Substitutions in a nanobody modelled against phosphoserine phosphatase 1

The target is phosphoserine phosphatase 1 from Anatilimnocola, possibly a single domain of it: MLLVRHGATVANLARPVRLQGCGIDLSLSPEGVRQAEATAEFLATIPCSAVFSSRMKRAVETAERIAARQNLVVEPLSGLHEVDVGRWEGRDRDEIEAMDPEAFLLFLEDPATNGYPEGENVVQVADRVTPILEALAERHLGQRIIVVVHNVVLRAYLAQVLEIPLARYRQLTQENCCVNVLVWQHATMQVRTVNSVWHLGE

The starting nanobody, numbered sequentially along the chain rather than by an antibody scheme: EVQLVESGGGLVQAGGSLRLSCAASGSISKILMSGWYRQAPGKQRVVVASIFSDGSTSYSNSVKGRFTISRDNAKNTVYLQMNSLKPEDTAVYYCWLVNPDNKVYWGQGTQVTVSS

In silico complex, binder last:
Amino acid sequence: MLLVRHGATVANLARPVRLQGCGIDLSLSPEGVRQAEATAEFLATIPCSAVFSSRMKRAVETAERIAARQNLVVEPLSGLHEVDVGRWEGRDRDEIEAMDPEAFLLFLEDPATNGYPEGENVVQVADRVTPILEALAERHLGQRIIVVVHNVVLRAYLAQVLEIPLARYRQLTQENCCVNVLVWQHATMQVRTVNSVWHLGE
Amino acid sequence: EVQLVESGGGLVQAGGSLRLSCAASGSISKILMSGWYRQAPGKQRVVVASIFSDGSTSYSNSVKGRFTISRDNAKNTVYLQMNSLKPEDTAVYYCWLVNPDNKVYWGQGTQVTVSS
């Protein structure tokens, strides 16, 4: 299973960075398109049996470029969307600190359990995506599949598989269009590669 | 609000059969994906069976040929028919499902005990 983060959107490129959860459905930026095309070219050398994505535009648009180079059609799936960041959607850090100073401190202490006000926590994200990913892995046993998803989805699932405390999920960097390699075997997921970006160049 | 209610667990002799049910309460339009996990005492939770939106199914090797997953979208219910049960099938069985609202729901689990 190849887990890929979608290409960059304008929210990913913004300075200061703005939160982009499931409440904003942006298309890829020009840089995000470049990243997705470089990823599609790289993965075209690795034959795959299927391409899946979340239903979010940024994931679908990334997956469509990858699938075209494989002569496959993307199957978007419910439940693989990015974390719900609640009322912090589209905000930068200074705006969040001003509007929710106490909730922001709680989030910084433990984002796994405290989570986003009116949104999800990282445990809820892991519980949501795990059964979908593992069902796909079992269905496609002995095959190579590509799944295009989001930053917190990837960090939460990888942290769970690696037995890293979910409160420390941010230690697992997931860049736009990074490739993670996982192997499903004996009803267990194993991690082979985390956050490969060599195909993007400089 | 959707809640999952599992039933059909219990004690059975080796070679016997059980049918697990997982009924979704509340207002849902259909089941897109669903499946069953099991967790044996002292072991990690593992995939047992899954059913996909196109009606295709998958099974772990340990249950293939003995277990059958099915769904009834009219009743919003997922089933696991378990035949030729073995002591190693003893576990808590959890159902899960995805519906069109992008939410994933989990059941509370039902105990299955297979005596030798």

All complexes are computed models, and the binding outcomes drawn from them are predictions, not measurements.

Trial 1 makes V98L in CDR3 of the starting design, the initial reference, and predicted binding is stronger. Like valine, leucine rests against target S78 and I132, but its longer reach may fill the space between them better. The gain comes although binder S56 loses its hydrogen bond to target R139 and binder N102 stops packing against S78. The V98L design becomes the reference.

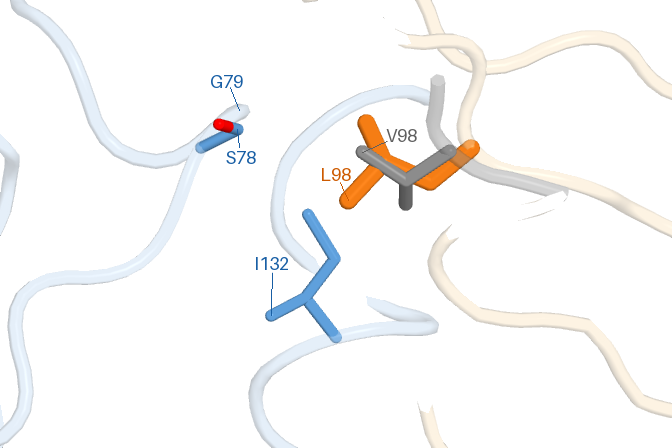
V98L with target S78, G79 and I132, showing the old side chain in gray, the new one in orange and target residues in blue. Here and below, any dashes link polar atoms that lie close in one sampled model; a bond that most other predictions lack is treated as absent in the text.

Trial 2 introduces N99V in CDR3 and leaves predicted binding about the same. Neither side chain makes a lasting contact with the target, so the added hydrophobic surface presumably goes unused. Binder N102 loses its hydrogen bond to target S78 at no evident cost. The reference is unchanged.

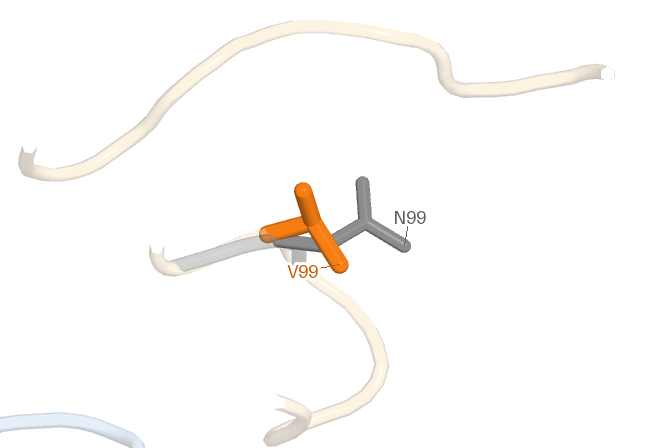
N99V, with no target residue near enough to be drawn.

Trial 3, L32E in CDR1, is about as likely to bind as the reference, by the model. Leucine only grazes target S78, whereas glutamate forms a salt bridge with target R55 and hydrogen-bonds to the side chain and backbone of S78. Binder M33 gains contact with target L77, and binder N102 trades its hydrogen bond to S78 for packing. The new polar bonds may only repay the cost of taking a charge away from water. The substitution is not kept.

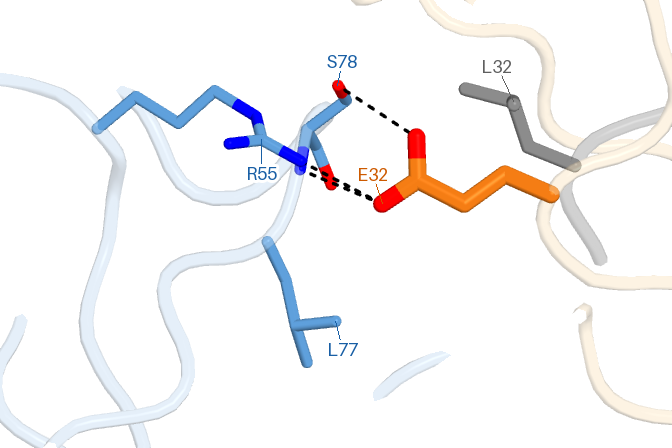
L32E with target R55, L77 and S78.

Trial 4 combines S56V/S58A in CDR2, with little change in predicted binding. V56 lies against target R139, which the serine hardly reached, and A58 extends its contact from R139 to the neighbouring E138. Binder D54 also forms a salt bridge with R139. These added contacts bring no net benefit, and the reference stays.

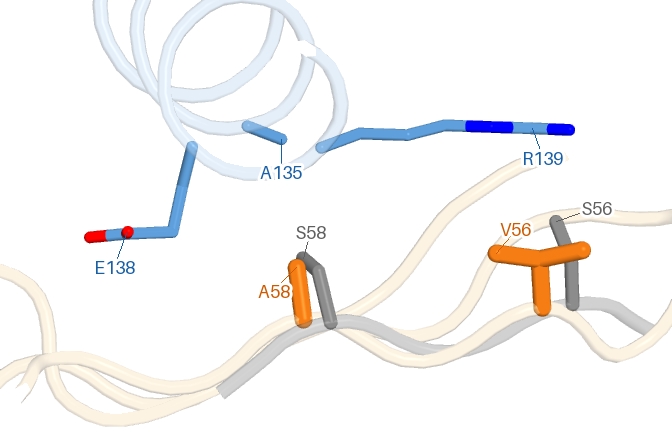
S56V/S58A with target A135, E138 and R139.

Trial 5 makes F52V in CDR2, and predicted binding is much weaker. Phenylalanine lies across A135 and R139 on a target helix, while valine reaches only R139. Binder M33 also loses contact with target I132. The short, branched side chain probably leaves a gap over A135 and loosens the packing nearby. F52 is retained.

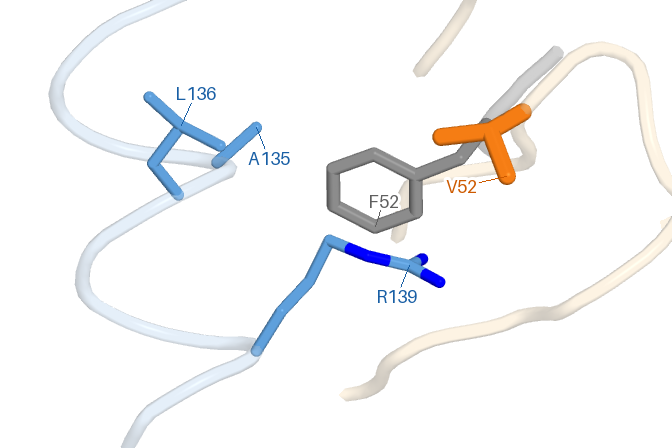
F52V with target A135, L136 and R139.

Trial 6 pairs S50R in CDR2 with V104I in CDR3, giving a design far less likely to bind, by the model. In the reference, S50 sits against target A135 and V104 against target R128. The variant cannot be placed reliably, so its contacts are unknown. Arginine may be too large for the space the serine occupies, but its effect cannot be separated from that of the isoleucine. Both are discarded.

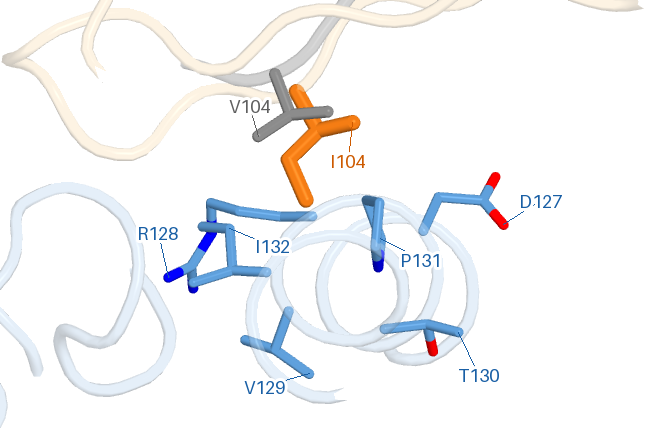
V104I laid onto the earlier design's pose, with target D127, R128, V129, T130, P131 and I132.

Trial 7 introduces Y59N at the end of CDR2, and predicted binding is essentially unchanged. Tyrosine and asparagine both merely brush target E138, which suggests that the aromatic ring adds little to the interface. The reference keeps Y59.

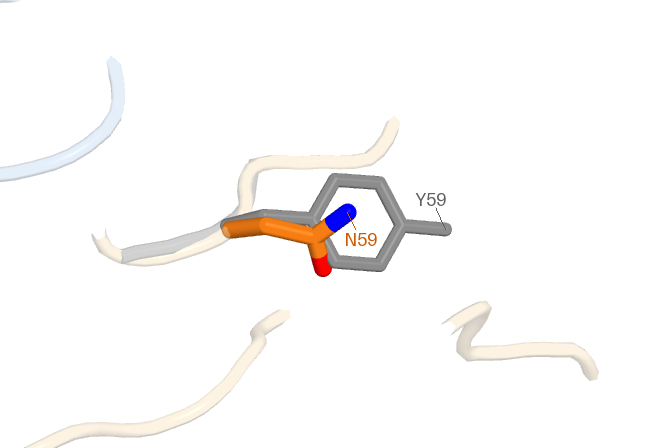
Y59N, with no target residue within drawing distance.

Trial 8 joins S58A in CDR2 to P100S in CDR3, and the design is more likely to bind, by the model. Alanine again contacts target E138 as well as R139, its methyl group suiting the aliphatic stems of these charged side chains. Position 100 has no persistent target contact as either proline or serine, though removing proline may let the loop settle differently. Neither substitution is tested alone, and S58A gave no gain alongside S56V, so the credit belongs to the pair. Both join V98L in the new reference.

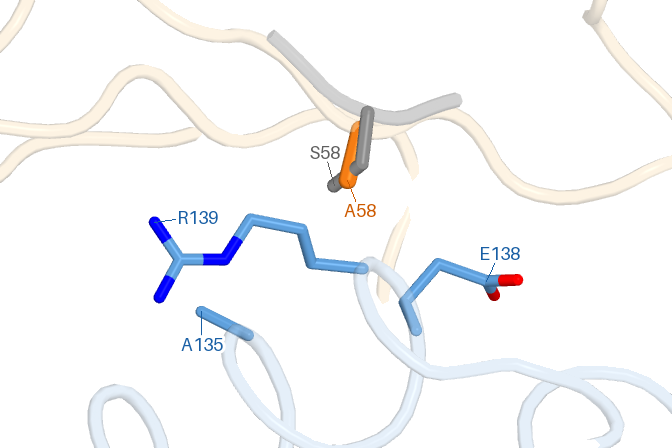
S58A with target A135, E138 and R139.

Trial 9 makes Y59R/L98I, in CDR2 and CDR3, and predicted binding is weaker. R59 stays as marginal to target E138 as the tyrosine was, forming no salt bridge. I98 keeps target I132 but loses S78, against which binder N102 now packs. Isoleucine, like valine, branches close to the backbone and may fit here less well than leucine, although the arginine could share the blame. Neither is carried forward.

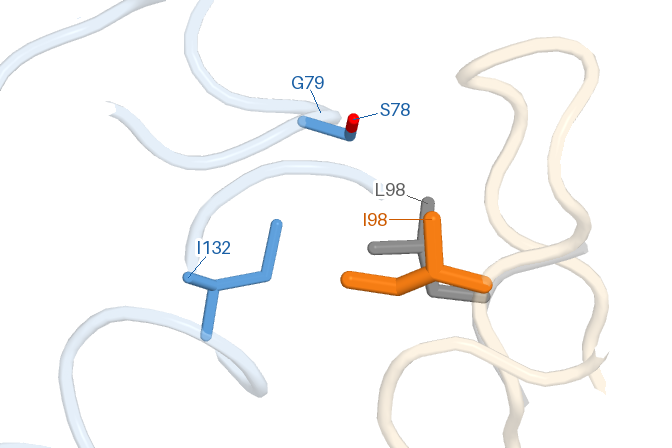
L98I with target S78, G79 and I132.

Trial 10, F52L in CDR2, holds predicted binding about level. In the current reference, phenylalanine covers target A135, L136 and R139, and leucine covers the same residues, while binder S56 gains packing against R139. Together with the valine result, this suggests that the position needs nonpolar reach more than an aromatic ring. With no gain, F52 stays.

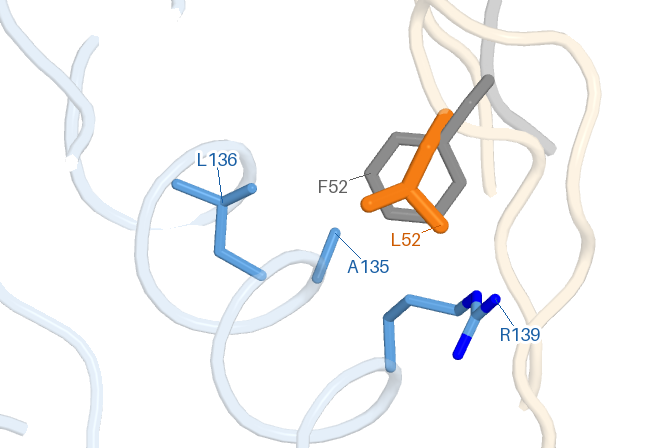
F52L with target A135, L136 and R139.

Trial 11 combines L32T/M33F in CDR1, and by the model the variant is less likely to bind. T32 gives up the leucine's faint contact with target S78. F33 meets target I132 as methionine did, and binder V47 gains contact with target A187. These contacts do not explain the decline. A rigid ring may fit less comfortably than flexible methionine, but the pairing leaves this open. The reference stands.

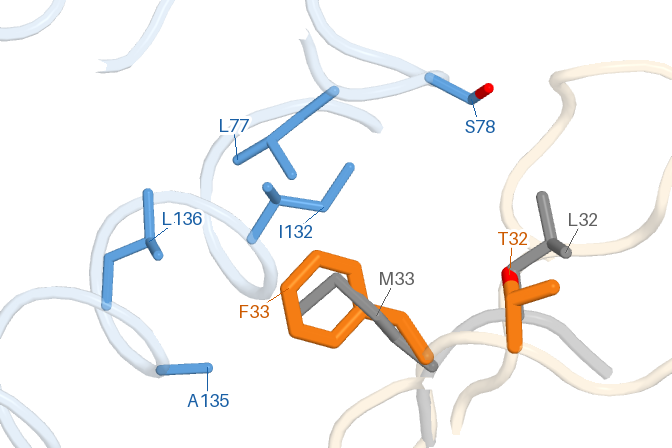
L32T/M33F with target L77, S78, I132, A135 and L136.

Trial 12 introduces F52Y in CDR2, and predicted binding is weaker. Tyrosine still lies against target A135 and R139 and adds a hydrogen bond to the A135 backbone, but it loses L136, which both phenylalanine and leucine reach. Accommodating the hydroxyl probably shifts the ring off this nonpolar patch, at a cost the hydrogen bond does not recover. The substitution is dropped.

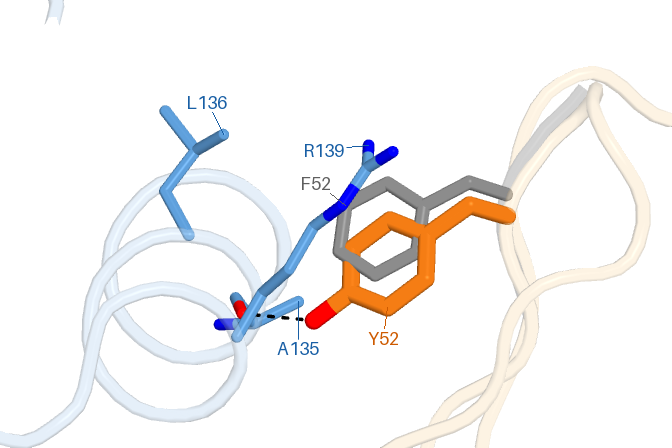
F52Y with target A135, L136 and R139.

Trial 13 makes N102D in CDR3, with no appreciable effect on predicted binding. Aspartate is similar in shape to asparagine and preserves the hydrogen bond to target S78, so the added charge appears tolerated but unrewarded. N102 remains in the reference.

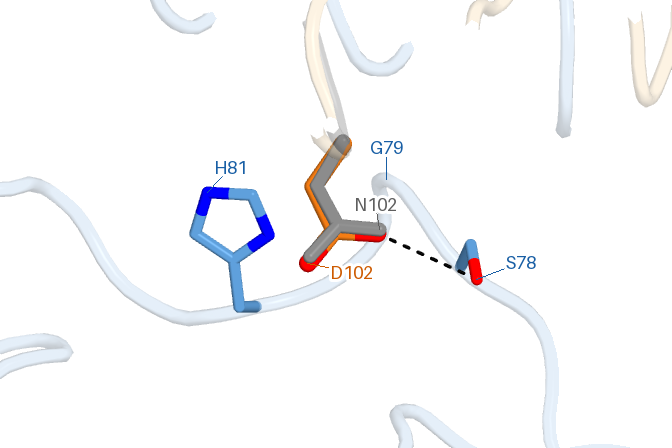
N102D with target S78, G79 and H81.

Trial 14, S50D in CDR2, makes the design much less likely to bind, by the model. The serine's contact with target A135 gives way to a complex with no dependable arrangement. A carboxylate here would probably be buried against alanine, near the acidic target residues E134 and E138. Since the variant with arginine also fared badly, the site may lack room for a larger, charged group of either sign. S50 is retained.

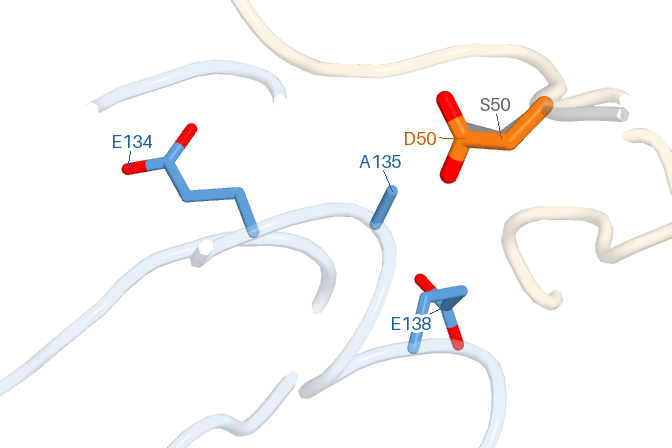
S50D laid onto the earlier design's pose, with target E134, A135 and E138.

Trial 15 pairs M33I in CDR1 with L98K in CDR3, and predicted binding is far weaker. In the reference, both positions contact target I132, and L98 also contacts S78. The variant docks differently, with I33 against target E95 and K98 forming salt bridges with target D92 and D94. Lysine plausibly suits the hydrophobic surface of I132 poorly and favors this acidic patch, though M33I may also contribute. Neither substitution is kept.

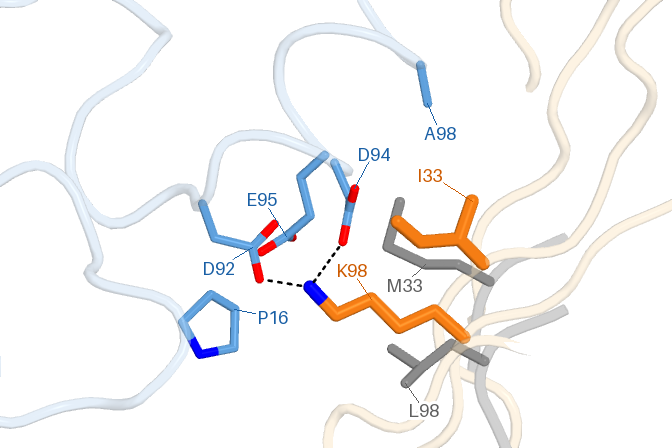
M33I/L98K with the old binder laid onto the new pose, showing target P16, D92, D94, E95 and A98.

The best design overall is the reference from trial 8, carrying S58A/V98L/P100S. Its predicted binding is much stronger than that of the starting design, and its interface is modelled with confidence.

Its sequence is: EVQLVESGGGLVQAGGSLRLSCAASGSISKILMSGWYRQAPGKQRVVVASIFSDGSTAYSNSVKGRFTISRDNAKNTVYLQMNSLKPEDTAVYYCWLLNSDNKVYWGQGTQVTVSS

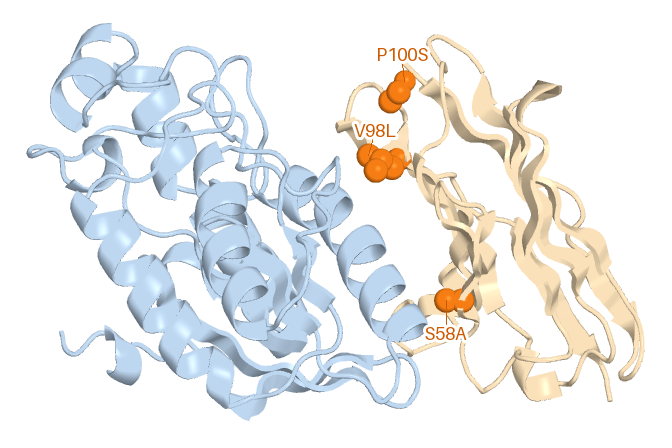
The whole final complex, with the target in pale blue, the binder in pale orange and the side chains that differ from the start as orange spheres.

The predictions favor a binder that covers the target helix from D127 to R139 with closely fitting, largely nonpolar side chains. Binder position 98 does best with leucine, spanning target I132 and the loop residue S78, while binder M33 and V104 also meet I132. Position 52 needs a long hydrophobic side chain, phenylalanine or leucine, over target A135, L136 and R139. Position 50, facing A135, is best left as a small, neutral serine. Alanine at 58, against target E138 and R139, is favored together with serine at 100.

Other binder residues support the modelled interface but are not varied here. Y37, W96 and W106 gather around target P131, V47 meets target E134 and W184, and Y37 and W106 hydrogen-bond to E134 and the D127 backbone, respectively. Nearer the edge, binder S56 hydrogen-bonds to target R139, and either asparagine or aspartate at 102 does so to target S78.

The predictions disfavor valine or tyrosine at 52 and aspartate at 50. On the weaker evidence of paired substitutions, they also disfavor arginine at 50, isoleucine or lysine at 98, and replacing M33. Extra salt bridges and hydrogen bonds bring no predicted gain in these trials, so the fit over the target helix appears to matter more than added polar contacts.